Nanobody binder to the ribosomal protein uS8c of Tetradesmus obliquus: round-by-round notes

The target was the small ribosomal subunit protein uS8c from the green alga Tetradesmus obliquus, possibly one domain of it. The binder was a nanobody of 118 residues. Structures and binding changes alike came from a structure prediction model; nothing was measured in the lab.

Target sequence: MVNDTISDMLTRIRNASMVKKSTVLIPFTKMNQKIAQILEKEGFIQSFFLEEDSKMLVLKFKYRSKKTSNAKTKESCITNLKRISKPGLRIYTNSQDIPRVLGGAGILILSTSVGILTDREARALGVGGEILCSIW

Starting nanobody: QVQLQESGGGLVQPGGSLRLSCIASGRISGIEILGWFRQVPGKERTFVSGINLDSGTLYYVNSVKGRFTISRDRAKNTVYLQMNSLKPEDTAVYYCAAIDLRINQYYWGQGTQVTVSS

Residues are numbered sequentially along each chain as shown, not by an antibody scheme. In the starting model, the nanobody sat on a target surface that mixed greasy residues (Val114, Leu117, Leu125) with charged ones (Arg120, Glu121). Binder Ile33 in CDR1, Phe47 in the framework and Tyr59 in CDR2 all lay against Leu125. Phe47 and framework Val61 also covered Val114, and Tyr59 reached Leu117. Around this core, the side chain of Asn52 in CDR2 hydrogen-bonded to Glu121, and that of framework Lys65 to the backbone of Ser113. In CDR3, Leu101 made a backbone hydrogen bond to Arg120 and rested on Glu121, while the Tyr106 side chain bonded to the backbone of Ala124 and stacked against that residue. In each round, replacements were made in the best design so far, here called the parent sequence.

The first round paired Y59R in CDR2 with R102D in CDR3. According to the structural model, the pair greatly decreased binding to the target, so the parent sequence stayed as it was. Tyr59 had covered Leu117 and Leu125, and Arg102 had only grazed Arg120. The variant could not be placed reliably on the target, so there were no new contacts to read, and the result does not show which replacement did the damage.

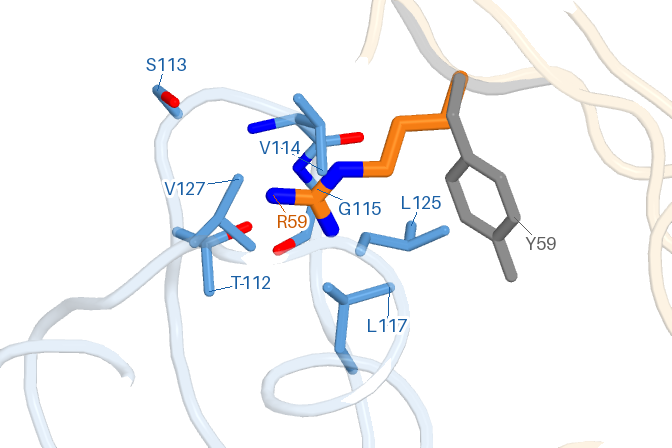
Y59R, with the old side chain in gray, the new one in orange and target residues including Val114, Leu117 and Leu125 in blue, the variant being laid onto the earlier design's pose. Each close-up shows one of several predicted models, with close polar atoms joined by dashes; a bond that most other predictions lack is treated as absent in the text.

The next round combined S55D in CDR2 with I103R and Y106K in CDR3. When the three were introduced into the parent sequence, predicted binding was much improved, and they were carried forward together. Ser55 had made no steady contact; Asp55 came lightly up against Lys41, where opposite charges probably help. Residue 103 touched nothing steadily before or after. Lys106 kept the side-chain hydrogen bond to the backbone of Ala124 but gave up the tyrosine's packing there. The round does not say how the gain divides among the three.

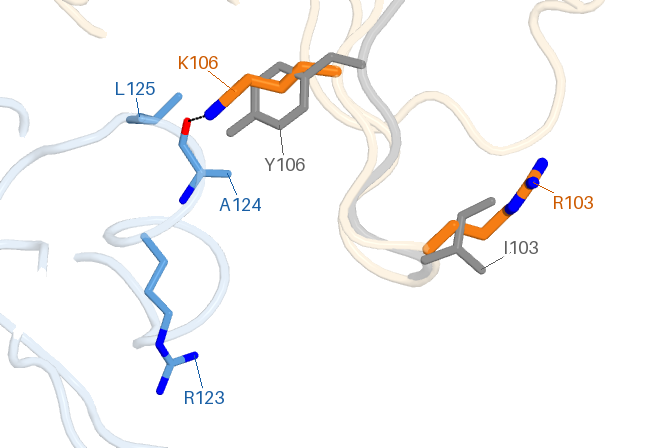
Y106K and I103R near target residues Arg123, Ala124 and Leu125.

D54T in CDR2 and L101T in CDR3 followed. The two replacements left the binder's predicted hold on the target about as it was, and the parent sequence was kept. Asp54 had formed a salt bridge with Lys41, which Thr54 only brushed. Thr101 stayed against Arg120 and Glu121 and added Ala124, though Ile99 lost its own contact with Ala124. Arg102 meanwhile gained a salt bridge with target Glu42, which may have offset the one lost at Lys41.

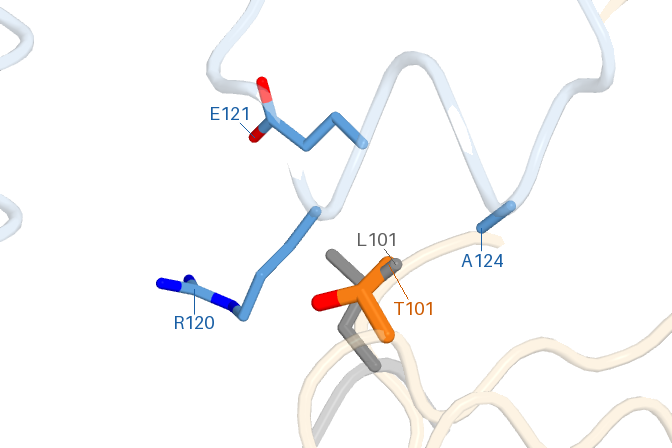
L101T near target residues Arg120, Glu121 and Ala124.

I33M in CDR1 was then tried with R102W in CDR3. According to the structural model, this pair decreased binding to the target, and it was not kept. Met33 covered Leu125 just as Ile33 had. Trp102 lay against Arg120, which Arg102 had merely grazed, but Ile99 lost Ala124 and Leu101 lost its packing on Arg120. The bulky tryptophan's contact possibly came at its neighbors' expense.

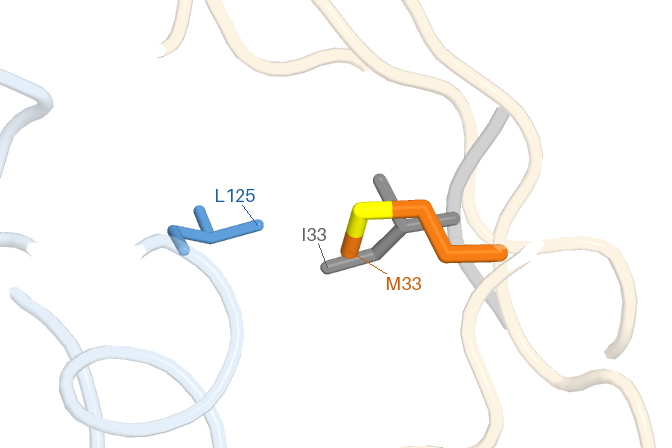
I33M near target residue Leu125.

Y59Q and L101Y were introduced together next. With both in the parent sequence, predicted binding was weakened, and the parent sequence stood. Tyr59 had packed on Val114 and Leu117; Gln59 only skimmed these and Leu125, perhaps because a polar amide gains little from greasy neighbors. Tyr101 kept Arg120 and Glu121 and added Ala124, but Ile33 lost Leu125 and Ile99 lost Ala124.

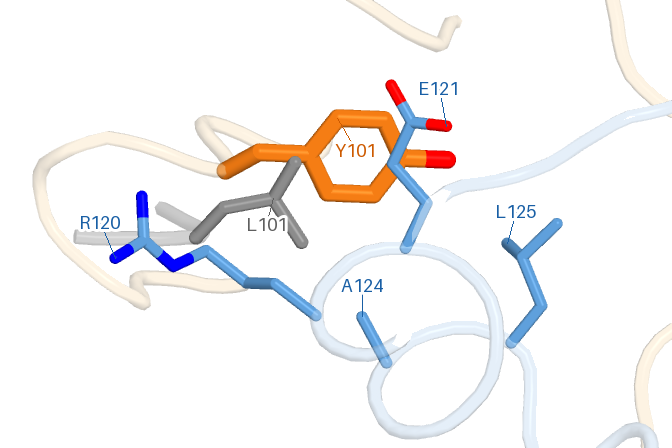
L101Y near target residues Arg120, Glu121, Ala124 and Leu125.

Another round joined I28L in CDR1 to K106H in CDR3. These replacements left the predicted hold on the target essentially unchanged, and the parent sequence was retained. Residue 28 had no steady contact in either form. His106 kept the side-chain hydrogen bond to the backbone of Ala124 and also packed on that residue. Tyr59 gained a hydrogen bond to Glu121, while Ile33 and Ile99 lost their contacts, so gains and losses may simply have balanced.

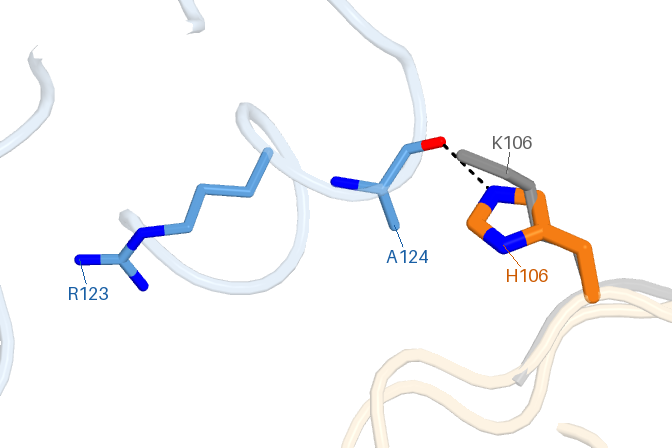
K106H near target residues Arg123 and Ala124.

Y59R returned, this time with E32D in CDR1. According to the structural model, the pair increased binding to the target, and both became part of the parent sequence. Residue 32 made no steady contact before or after. Tyr59 had packed on Val114 and Leu117. The Arg59 side chain hydrogen-bonded to the backbone of Val114 and Ile116 and still lay against Leu117, while Ile33 lost Leu125. Arginine's long, polar-tipped side chain probably allows both kinds of contact, though E32D came with it.

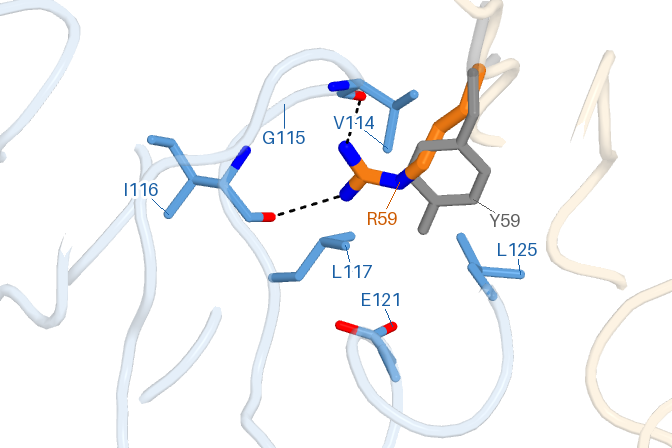
Y59R near target residues including Val114, Ile116, Leu117 and Leu125.

The following round put tyrosine back at 59 (R59Y) and added R102N. With these in the parent sequence, predicted binding was weakened, and Arg59 and Arg102 were kept. Tyr59 packed on Val114 and Leu117 again but made neither of the arginine's hydrogen bonds. That loss may have outweighed two gains: a hydrogen bond from Asn102 to Arg120, and Ile33 back on Leu125.

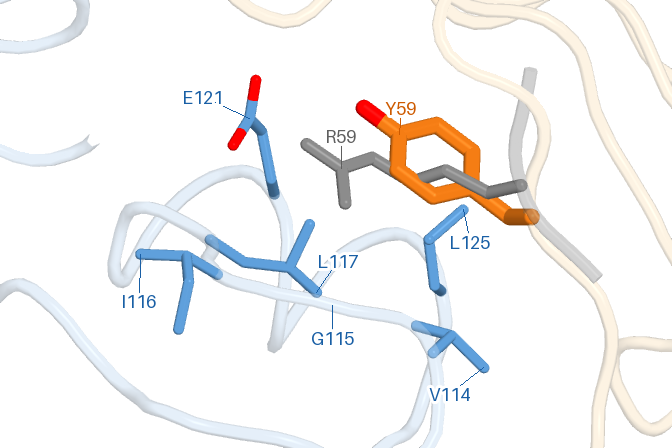
R59Y near target residues including Val114, Ile116, Leu117 and Leu125.

I33T, R59N and R102H were tried as a set. The trio left the binder's predicted hold on the target far looser, and it was dropped. In the parent sequence, Ile33 and Arg102 had each made only slight contact, with Leu125 and Arg120, whereas Arg59 had bonded to the backbone of Val114 and Ile116. The variant had no dependable placement. Asparagine is much shorter than arginine and may not replace those bonds, but the three effects cannot be separated.

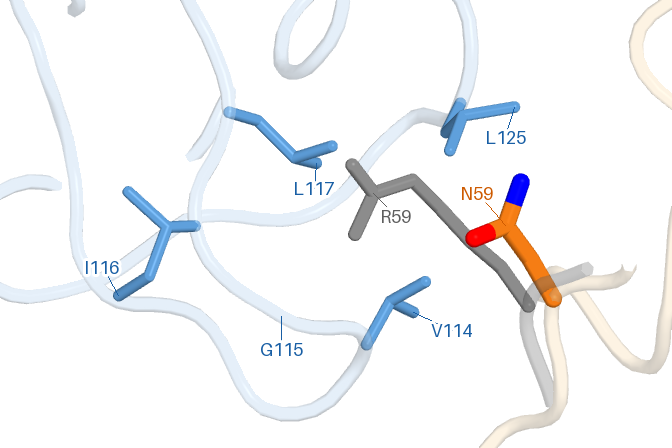
R59N near target residues including Val114, Ile116, Leu117 and Leu125.

N52D and R59F, both in CDR2, came next. According to the structural model, they decreased binding to the target, and the parent sequence was unchanged. Asn52 had touched Lys41 and Glu121 lightly; Asp52 formed a salt bridge with Lys41 but put like charge close to Glu121. Phe59 packed on Val114 and Leu117 without the arginine's hydrogen bonds, which a purely hydrocarbon side chain cannot make. Framework Phe37 also lost Leu125.

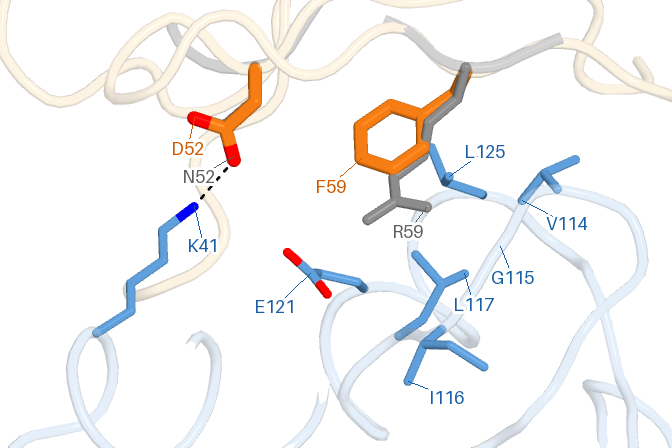
R59F and N52D near target residues including Lys41, Val114, Leu117 and Glu121.

D55E was paired with N104W in CDR3. With both in place, predicted binding was greatly weakened, and neither was kept. Glu55 held the salt bridge that Asp55 had made with Lys41. Residue 104, previously without a steady contact, now packed on Arg120 and Arg123 as tryptophan, and Lys106 packed on Ala124. On paper contacts were gained, so they do not explain the loss.

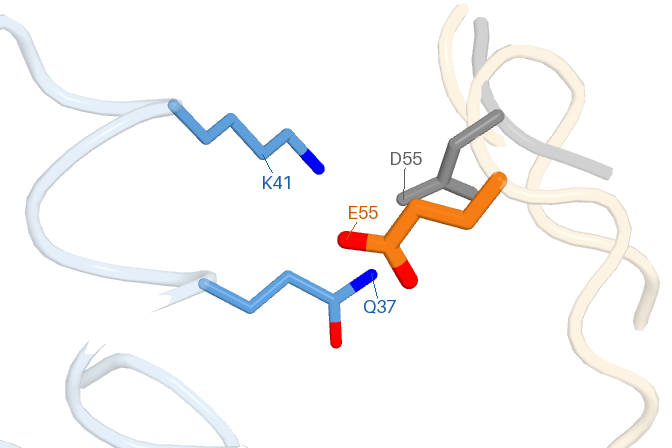
D55E near target residues Gln37 and Lys41.

N52R and N104E were then introduced. Together they left the predicted hold on the target tighter, and both were carried forward. Arg52 exchanged light contacts for a salt bridge with Glu121, despite like charge near Lys41. Glu104 formed salt bridges with Arg100 and Arg123, and Leu101 and Arg102 made backbone hydrogen bonds to Arg120. Pairing opposite charges at both sites is the likely benefit, though the round does not rank them.

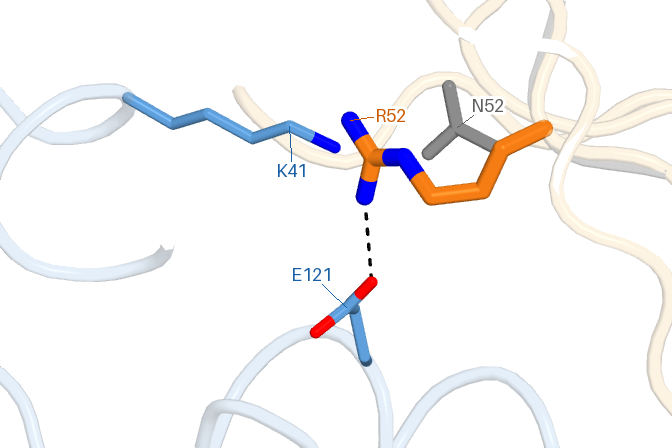
N52R near target residues Lys41 and Glu121.

A triple change, R52K, L101I and R102H, followed. According to the structural model, it decreased binding to the target, and the parent sequence remained. Lys52 kept both the salt bridge with Glu121 and the like charge near Lys41. Ile101 packed on Arg120 and Glu121 but lost its backbone hydrogen bond, and His102 bonded to Arg120 in place of the arginine's backbone bond. Ile99 lost Ala124 and Glu104 lost Arg123; these combined losses may account for the result.

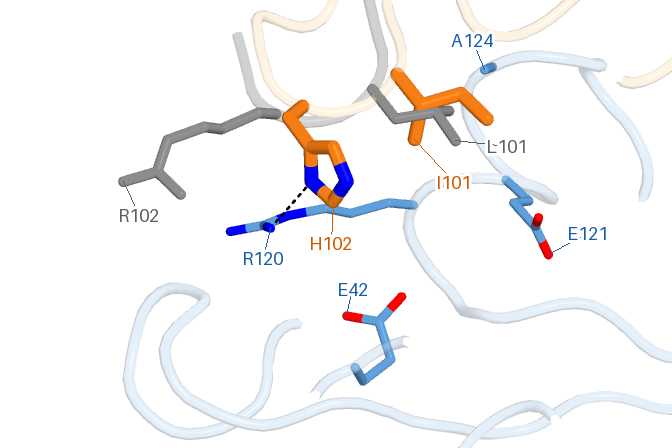
L101I and R102H near target residues Glu42, Arg120, Glu121 and Ala124.

E104I and K106L changed two CDR3 positions at once. With both in the parent sequence, predicted binding was greatly weakened, and they were discarded. Glu104 had bridged Arg100 and Arg123, and the Lys106 side chain had bonded to the backbone of Ala124. The model gave no trustworthy placement for the variant. Neither greasy side chain can form a salt bridge or hydrogen bond, which probably contributed.

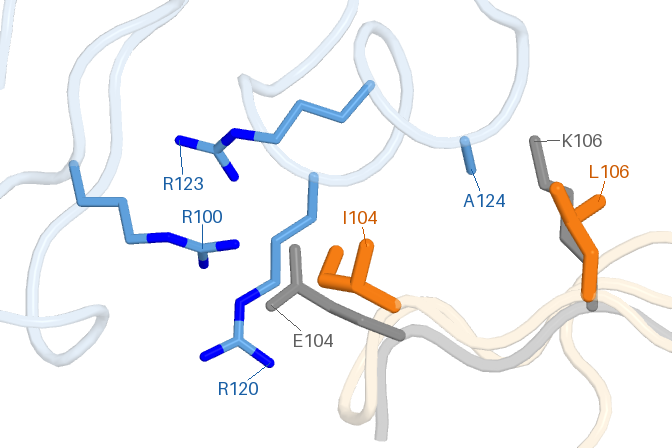
E104I and K106L near target residues Arg100, Arg120, Arg123 and Ala124, the variant being laid onto the earlier design's pose.

R102H was tried again, now with E104W. The pair left the binder's predicted hold on the target looser, and the parent sequence was kept. Trp104 packed on Arg123 and Ala124 but, being uncharged, could not replace the salt bridges with Arg100 and Arg123. His102 barely met Arg120, and the backbone hydrogen bonds from residues 101 and 102 were both gone.

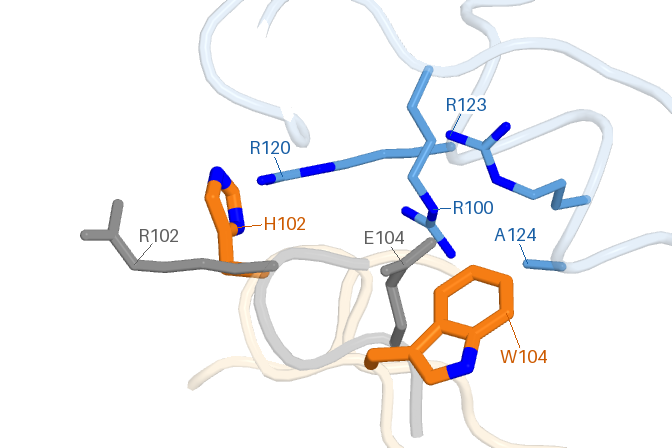
E104W and R102H near target residues Arg100, Arg120, Arg123 and Ala124.

The best design overall was therefore the parent sequence set by N52R and N104E. It differs from the start by E32D, N52R, S55D, Y59R, I103R, N104E and Y106K, and its predicted improvement over the start is large.

Final nanobody: QVQLQESGGGLVQPGGSLRLSCIASGRISGIDILGWFRQVPGKERTFVSGIRLDDGTLRYVNSVKGRFTISRDRAKNTVYLQMNSLKPEDTAVYYCAAIDLRREQKYWGQGTQVTVSS

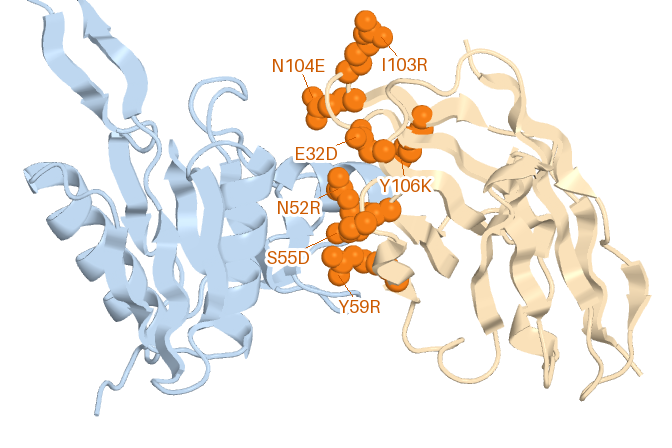
The whole final complex, with the target in pale blue, the binder in pale orange and the side chains that differ from the start as orange spheres.

The predictions favor a binder that answers this target's charges around a small greasy core. In the final model, framework Phe37 and Phe47 cover Leu125, with Phe47 also on Val114. Position 59 favors a long side chain that can both hydrogen-bond and pack: arginine did better than tyrosine, phenylalanine or asparagine, always with other changes alongside, and it too failed in its first pairing, with R102D. Near Lys41, acids at 54 and 55 fit well, though losing Asp54 cost little and the longer Glu55 was tested only in a losing pair. Position 52 favors a positive charge facing Glu121; aspartate there came out behind. Position 104 favors an acid between Arg100 and Arg123, while tryptophan lost in both its rounds and isoleucine in its one. Position 106 needs a side chain that can hydrogen-bond to the backbone of Ala124; lysine and histidine looked equivalent, and leucine appeared only in a failed pair. At 101 and 102, leucine and arginine are the safer choices, since no substitute there came through in a winning round, though none was tested alone. What to avoid, on these predictions, is trading a charge pair or hydrogen bond for bulk alone.